The target is a peptidylprolyl isomerase from Acaulospora morrowiae, possibly a single domain of the full protein.

Target sequence: MVLKSKMIEFSKTVCIETIKPGDGKTYPKKGDTVKINYVGKFQDGRIFASTQAGYAFECKIGVGQVIKGWDEGVMKLSLGEQARLTIPPEDAYGSHGFGSVIGPDSTLIFDIELLGIS

Starting design, a 65-residue minibinder: QKLSKEEKIKKLIEMIKEFAKIMKEFLEKFKKIKDKLTKEEYKEILRQSRFFTLMYIHRIKELAQ

Here is the predicted structure of the unmutated complex.
């Protein structure tokens, strides 16, 4: 029996839906600083955090500075892309949640615009 | 901005107090369970705390501008 061994299955728990394509050429690399506008919401639509227009959020990507769903999902976006990341709890805040803000086992939805990579 | 300077300062103070409360709750829970966590769970919880903190600080900075 010949087994095929070809695919990395990481990031399969994060669902990425492109809303507006980016340049299709420029992707964040591990350790890059990304500039992001986002709206973070629960599955019921309640917003728990968002950026203000003209005041982008900046973080280093791929290095554990942000949740797993961001580290894995944002590096798959090209510059200028707008996408919805649906992040299961295993790649977000897990079974413990976070304080009174994020409940246990919460799926998080982030509408993201990748504005810059440096 | 729709808020007056006084309203902005009041909201900033409220946000800082709320952040402190959330972090106190996190630290108290973390203290009770940290010795029972696997190495991977420990790293993941710290990562989650870091991300929450970054987002919250950014919101404070947005308001303070």
């Amino acid at each position: 029996m010949v087994l095929k061994s070809k695919m990395i299955e990481f990031s399969k728990t994060v669902c990425i839906e492109t809303i507006k394509p980016g340049d299709g050429k420029t992707y964040p690399k591990k350790g890059d600083t990304v500039k992001i506008n986002y709206v973070g919401k629960f599955q019921d639509g309640r917003i728990f955090a968002s950026t203000q227009a003209g005041y982008a959020f900046e973080c280093k990507i791929g290095v554990g500075q942000v949740i797993k769903g961001w580290d894995e999902g944002v590096m798959k976006l090209s510059l200028g892309e707008q996408a919805r990341l649906t992040i299961p709890p295993e790649d977000a805040y897990g079974s413990h949640g976070f304080g009174s803000v994020i409940g246990p086992d919460s799926t998080l939805i982030f509408d993201i615009e990748l504005l810059g990579i440096s | 901005q729709k808020l007056s300077k006084e309203e902005k300062i009041k909201k900033l103070i409220e946000m800082i107090k709320e952040f402190a409360k959330i972090m106190k709750e996190f630290l108290e829970k973390f203290k009770k369970i940290k010795d029972k966590l696997t190495k991977e769970e420990y790293k993941e919880i710290l990562r989650q705390s870091r991300f929450f903190t970054l987002m919250y600080i950014h919101r404070i900075k947005e308001l303070a501008q």

The target's site includes a hydrophobic patch formed by Tyr38, Phe57, Val66, Ile67, Trp70, Tyr93 and Phe110. Around it lie the charged Lys68 and Asp71, a loop bearing Gln52 and Tyr55, and another bearing His96, Phe98 and Val101. The binder lays its second helix across the site, while its first helix meets the Phe98 loop.

All structures and outcomes here come from a computational model, and none has been verified by measurement. Each step makes replacements in the running best, initially the starting design, and is compared with it.

Step 1. What do R47H and F51Y do together?

Prediction: The pair is severely damaging, and the binder has no reliable placement. In the starting design, binder Arg47 forms a salt bridge with target Asp71 and a hydrogen bond to the Val66 backbone, while binder Phe51 fills the hydrophobic patch. Histidine is shorter than arginine and mostly neutral, and tyrosine brings a hydroxyl into greasy surroundings. Either could be responsible.

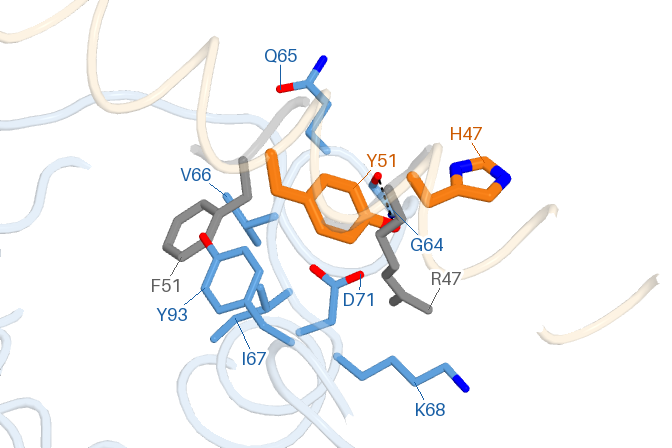
F51Y and R47H near target Val66, Ile67, Asp71 and Tyr93, with old side chains gray, new ones orange and target residues blue. In every panel, a dashed line is a polar contact in that particular model; only those that persist from model to model count as bonds in the text.

Step 2. How does the binder fare with Q1N and F51L?

Prediction: It scores far below the running best, with no dependable pose. Binder Gln1 has no lasting contact with the target, so suspicion falls on position 51. Leucine is hydrophobic, but probably cannot replace the broad ring lying against target Phe57, Trp70 and Tyr93.

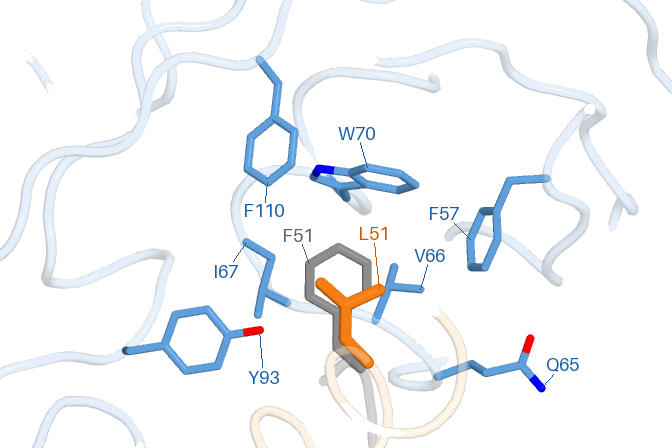
F51L among target Phe57, Val66, Trp70 and Tyr93.

Step 3. What follows from I45K and R47K?

Prediction: A much weaker binder is expected. Binder Lys47 still touches target Gly64, but loses arginine's links to Val66, Lys68 and Asp71, suggesting that positive charge alone is insufficient. Binder position 45 only grazes the target, before and after. Phe51 also loses contact with target Phe57 and Tyr93.

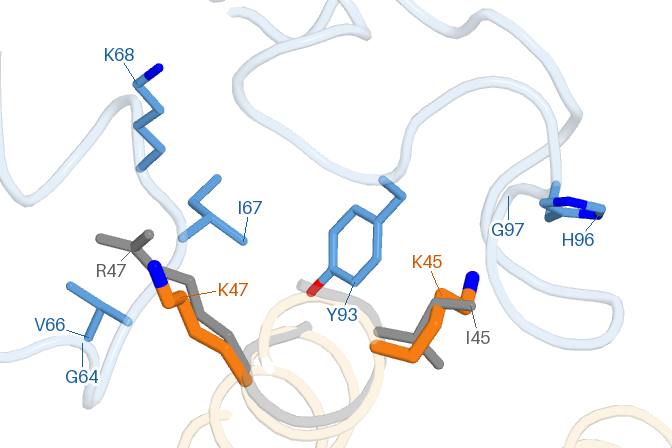
R47K and I45K near target Gly64, Val66, Lys68 and His96.

Step 4. What is the effect of F51R with L54A?

Prediction: The variant scores far lower, and its position on the target is uncertain. Arginine would put a charge in the hydrophobic patch, where burial is costly. Alanine removes most of binder Leu54, which rests against target Phe57 and Gln65. Both plausibly hurt.

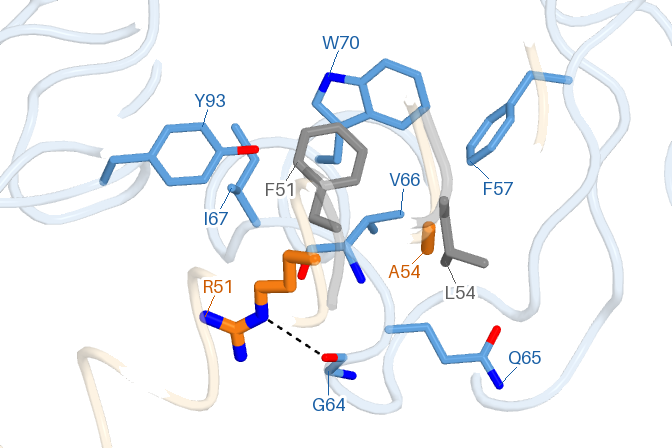
F51R and L54A beside target Phe57, Gln65 and Trp70.

Step 5. What happens with M23L and K29Q in the first helix?

Prediction: The replacements are tolerated, scoring about level with the running best, and are not carried forward. Binder Leu23 only brushes target Phe98, which methionine contacted more fully. Binder Gln29 hydrogen-bonds to the target backbone at Gly99, where lysine used His96. This edge of the interface seems adaptable.

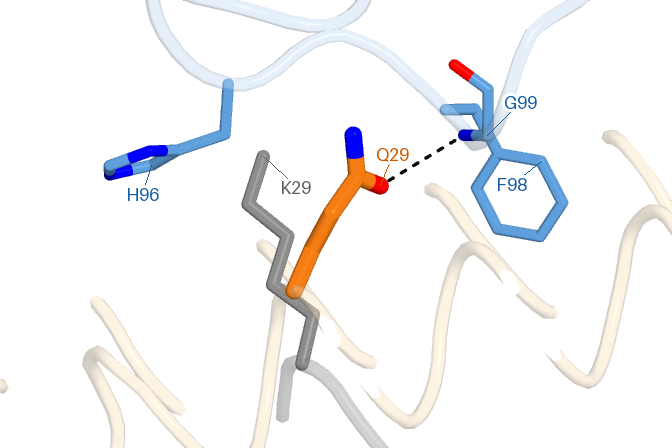
K29Q beside target His96, Phe98 and Gly99.

Step 6. How do F52V and K61R affect the design?

Prediction: It scores below the running best. Binder Phe52 nestles against target Tyr93, Phe98 and Val101. The smaller valine keeps the aromatic neighbors but loses Val101 and a backbone hydrogen bond to Tyr93. Binder Arg61 gives up lysine's contact with target Tyr55, so the cost may be shared.

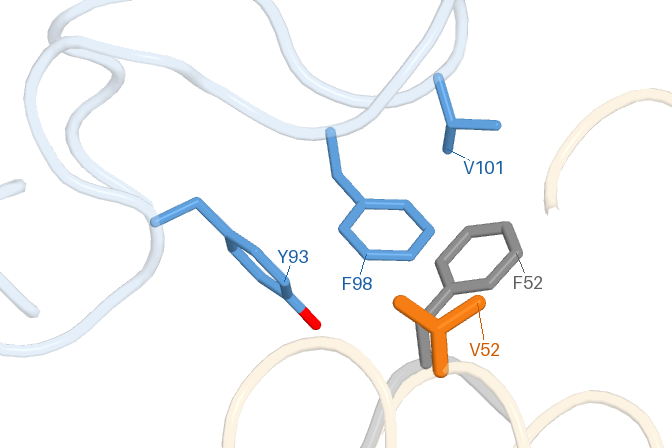
F52V against target Tyr93, Phe98 and Val101.

Step 7. What comes of combining S49W and F51V?

Prediction: The combination is highly damaging, leaving no credible bound arrangement. Binder Ser49 sits against target Phe98, where tryptophan may be too bulky. Valine at binder position 51 would probably leave much of the hydrophobic patch uncovered.

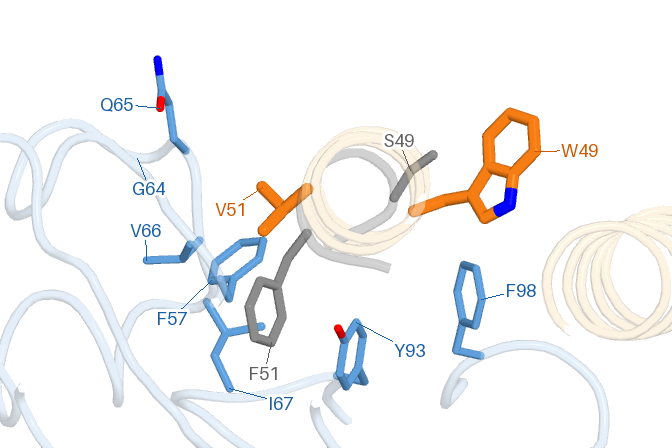
F51V and S49W near target Phe57, Ile67, Tyr93 and Phe98.

Step 8. Where do Q48H and L54M take the design?

Prediction: It is expected to be a stronger binder and becomes the running best. Binder His48 keeps glutamine's hydrogen bond to the target Ala92 backbone and offers a ring to Tyr93. Binder Met54 stays against target Phe57 and reaches Cys59 in place of Gln65, while Met55 also gains Phe57. Better nonpolar fit may explain the gain, although Phe51 loses target Phe110 and Lys29 its hydrogen bond. Neither replacement can be credited alone.

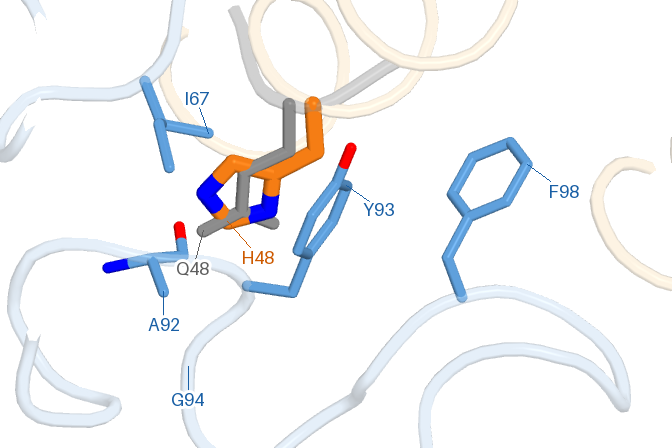
Q48H beside target Ala92, Tyr93 and Gly94.

Step 9. What do E44Q and E62K bring?

Prediction: They are damaging. In the running best, binder Glu44 forms a salt bridge with target Lys68, which neutral glutamine merely skims. Binder Lys62 stays against target Gln52 and Tyr55, but loses glutamate's contact with Thr51 and its hydrogen bond to the Gln52 backbone. The missing salt bridge is a plausible cause, though it is not isolated.

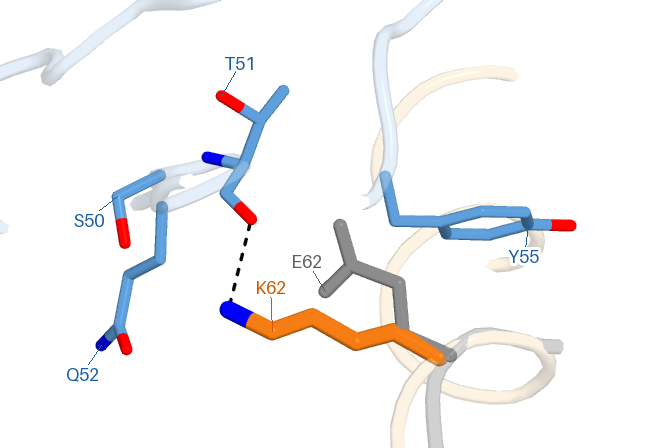
E62K near target Thr51, Gln52 and Tyr55.

Step 10. How does the design respond to F51W and Q65M?

Prediction: Binding is expected to be far weaker, and the model cannot settle on a pose. Binder Gln65 lies at the chain's end, against target Tyr55. The likelier cause is binder Trp51, whose double ring may not fit where phenylalanine does, among target Phe57, Val66, Ile67 and Trp70.

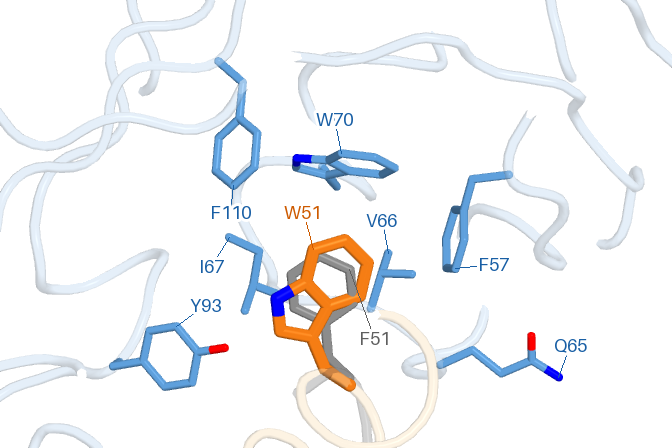
F51W among target Phe57, Ile67, Trp70 and Tyr93.

Step 11. What changes with R50H and H58M?

Prediction: The design falls far below the running best. Binder His58 hydrogen-bonds to the target backbone at Tyr55 and Ala56. Methionine still touches Tyr55 and Phe57, but its side chain cannot supply those bonds. Binder His50 keeps arginine's contact with target Gln65 and adds a hydrogen bond to its backbone, so the visible losses point to position 58.

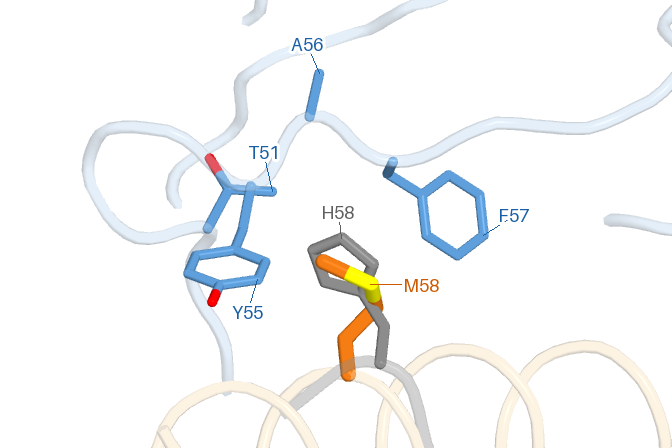
H58M beside target Thr51, Tyr55, Ala56 and Phe57.

Step 12. What results from K29M with F51L?

Prediction: The effect is again very damaging, with no trustworthy pose. Binder Lys29 is by now only marginally in touch with target His96 and Gly99. Leucine at binder position 51 has given this outcome with different partners, strengthening the inference that the patch needs phenylalanine's ring.

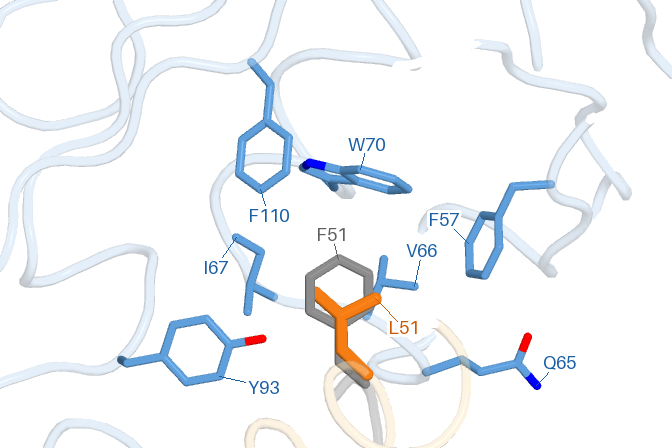
F51L near target Phe57, Val66, Ile67 and Trp70.

Step 13. How do I33Y and F52I work out?

Prediction: This is expected to be a much weaker binder. Binder Tyr33 loses isoleucine's contact with target His96. Binder Ile52 touches target Tyr93 and Phe98 but, like valine earlier, misses Val101, so branched side chains may lack the reach. The losses spread to the binder's Glu44 salt bridge and to contacts of Phe51 and Met55.

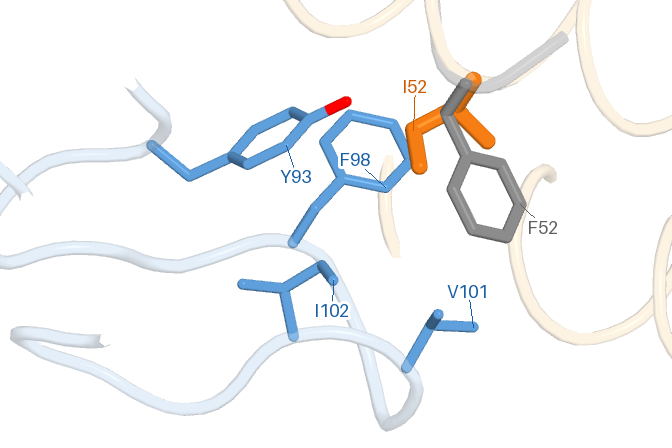
F52I near target Tyr93, Phe98 and Val101.

Step 14. What is the outcome of I22W and R50Q?

Prediction: The variant scores far lower and cannot be placed with confidence. Binder Ile22 fits against target Phe98 and Val101, where tryptophan could crowd the loop. Binder Arg50, which lies along target Gln65, loses length and charge, and that may also contribute.

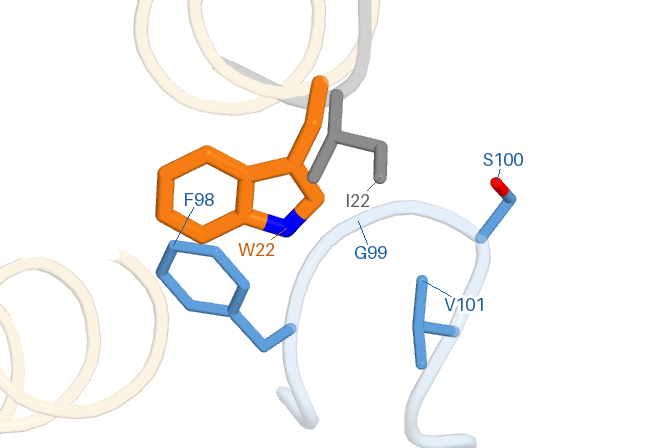
I22W, laid onto the earlier design's pose, near target Phe98, Ser100 and Val101.

Step 15. What do I45V and R50L do?

Prediction: They score below the running best. The shorter binder Val45 loses the contact isoleucine now makes with target His96. Binder Leu50 still meets target Gln65, so the contacts reveal little there, though leucine may suit this polar neighbor less well than arginine.

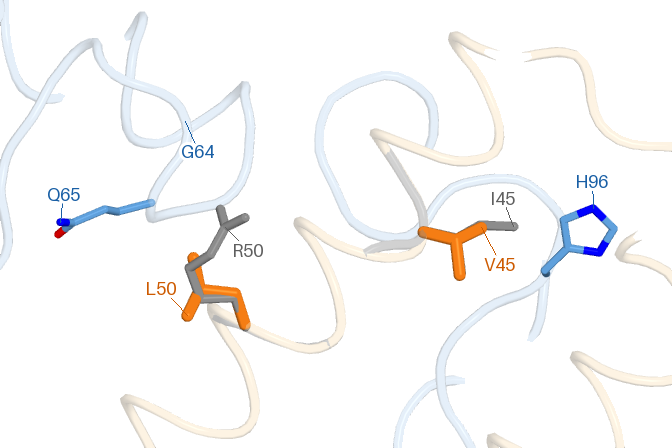
R50L and I45V near target Gly64, Gln65 and His96.

Step 16. How does the binder fare with R59Q and E62A?

Prediction: The pair is advantageous and becomes the running best. Binder Arg59 hardly reaches target Phe48 and Ser50, whereas Gln59 settles against Ala49 and hydrogen-bonds to the Ser50 backbone. Binder Ala62 keeps target Gln52 and Tyr55 without glutamate's hydrogen bond or Thr51 contact. The gain may come from Gln59 or from a small residue easing the fit, and it survives some lost contacts, including binder Met54 with target Cys59.

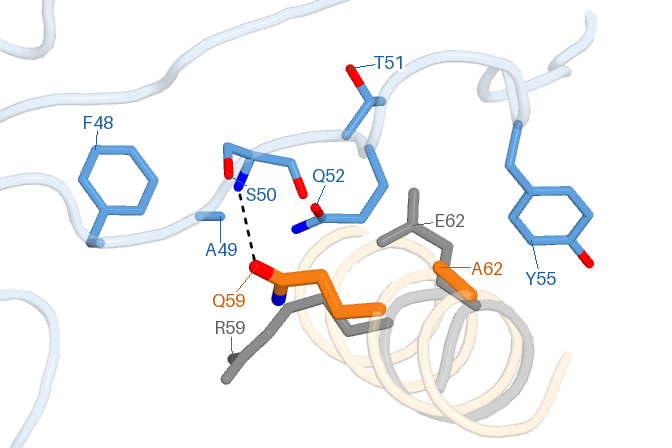
E62A and R59Q near target Ala49, Ser50, Gln52 and Tyr55.

Step 17. What follows from E25H and R47K?

Prediction: A weaker binder is expected. Binder Glu25 hydrogen-bonds to both the backbone and side chain of target Ser100, while histidine simply rests against it. Binder Lys47 again keeps only target Gly64, losing Val66, Lys68 and Asp71. Arginine's longer reach and forked tip probably matter, though either replacement could account for the drop.

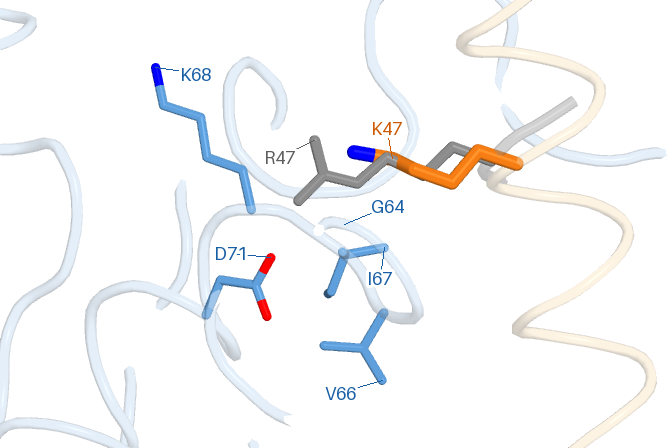
R47K near target Gly64, Val66, Lys68 and Asp71.

The best design overall comes from step 16 and carries Q48H, L54M, R59Q and E62A. It scores above the starting design, and its interface is modelled with confidence.

Final sequence: QKLSKEEKIKKLIEMIKEFAKIMKEFLEKFKKIKDKLTKEEYKEILRHSRFFTMMYIHQIKALAQ

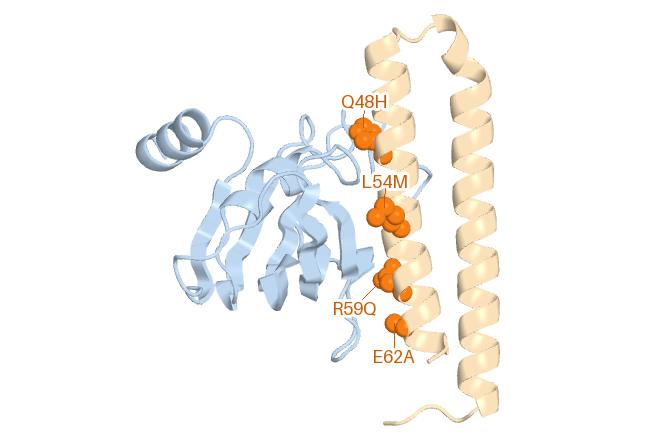
The final complex, with the target pale blue, the binder pale orange and side chains that differ from the start as orange spheres.

What does this target want from a binder? Since replacements always come in pairs, single-position preferences are inferences. The predictions most strongly favor phenylalanine at binder position 51, against target Phe57, Val66, Ile67 and Trp70. Every variant with a smaller, larger, hydroxyl-bearing or charged side chain there loses a dependable pose. They also favor binder Phe52 and Ile22 against target Phe98 and Val101, and Met54 and Met55 against target Phe57.

Around this core, the predictions favor polar side chains that reach specific partners, often in the target's backbone. Binder Arg47 engages target Asp71 and Val66, and binder His58 engages target Ala56. Likewise, binder Glu44, His48, Gln59 and Glu25 meet target Lys68, Ala92, Ser50 and Ser100, respectively. Alanine suffices at binder position 62 alongside Gln59, and positions 23 and 29 allow some variation.

On the binder, the predictions argue against replacing Phe51, shortening Arg47, exchanging Phe52 for a branched side chain or removing His58's hydrogen bonds. Less certainly, they also disfavor replacing Arg50, neutralizing Glu44 and putting tryptophan at position 22 or 49.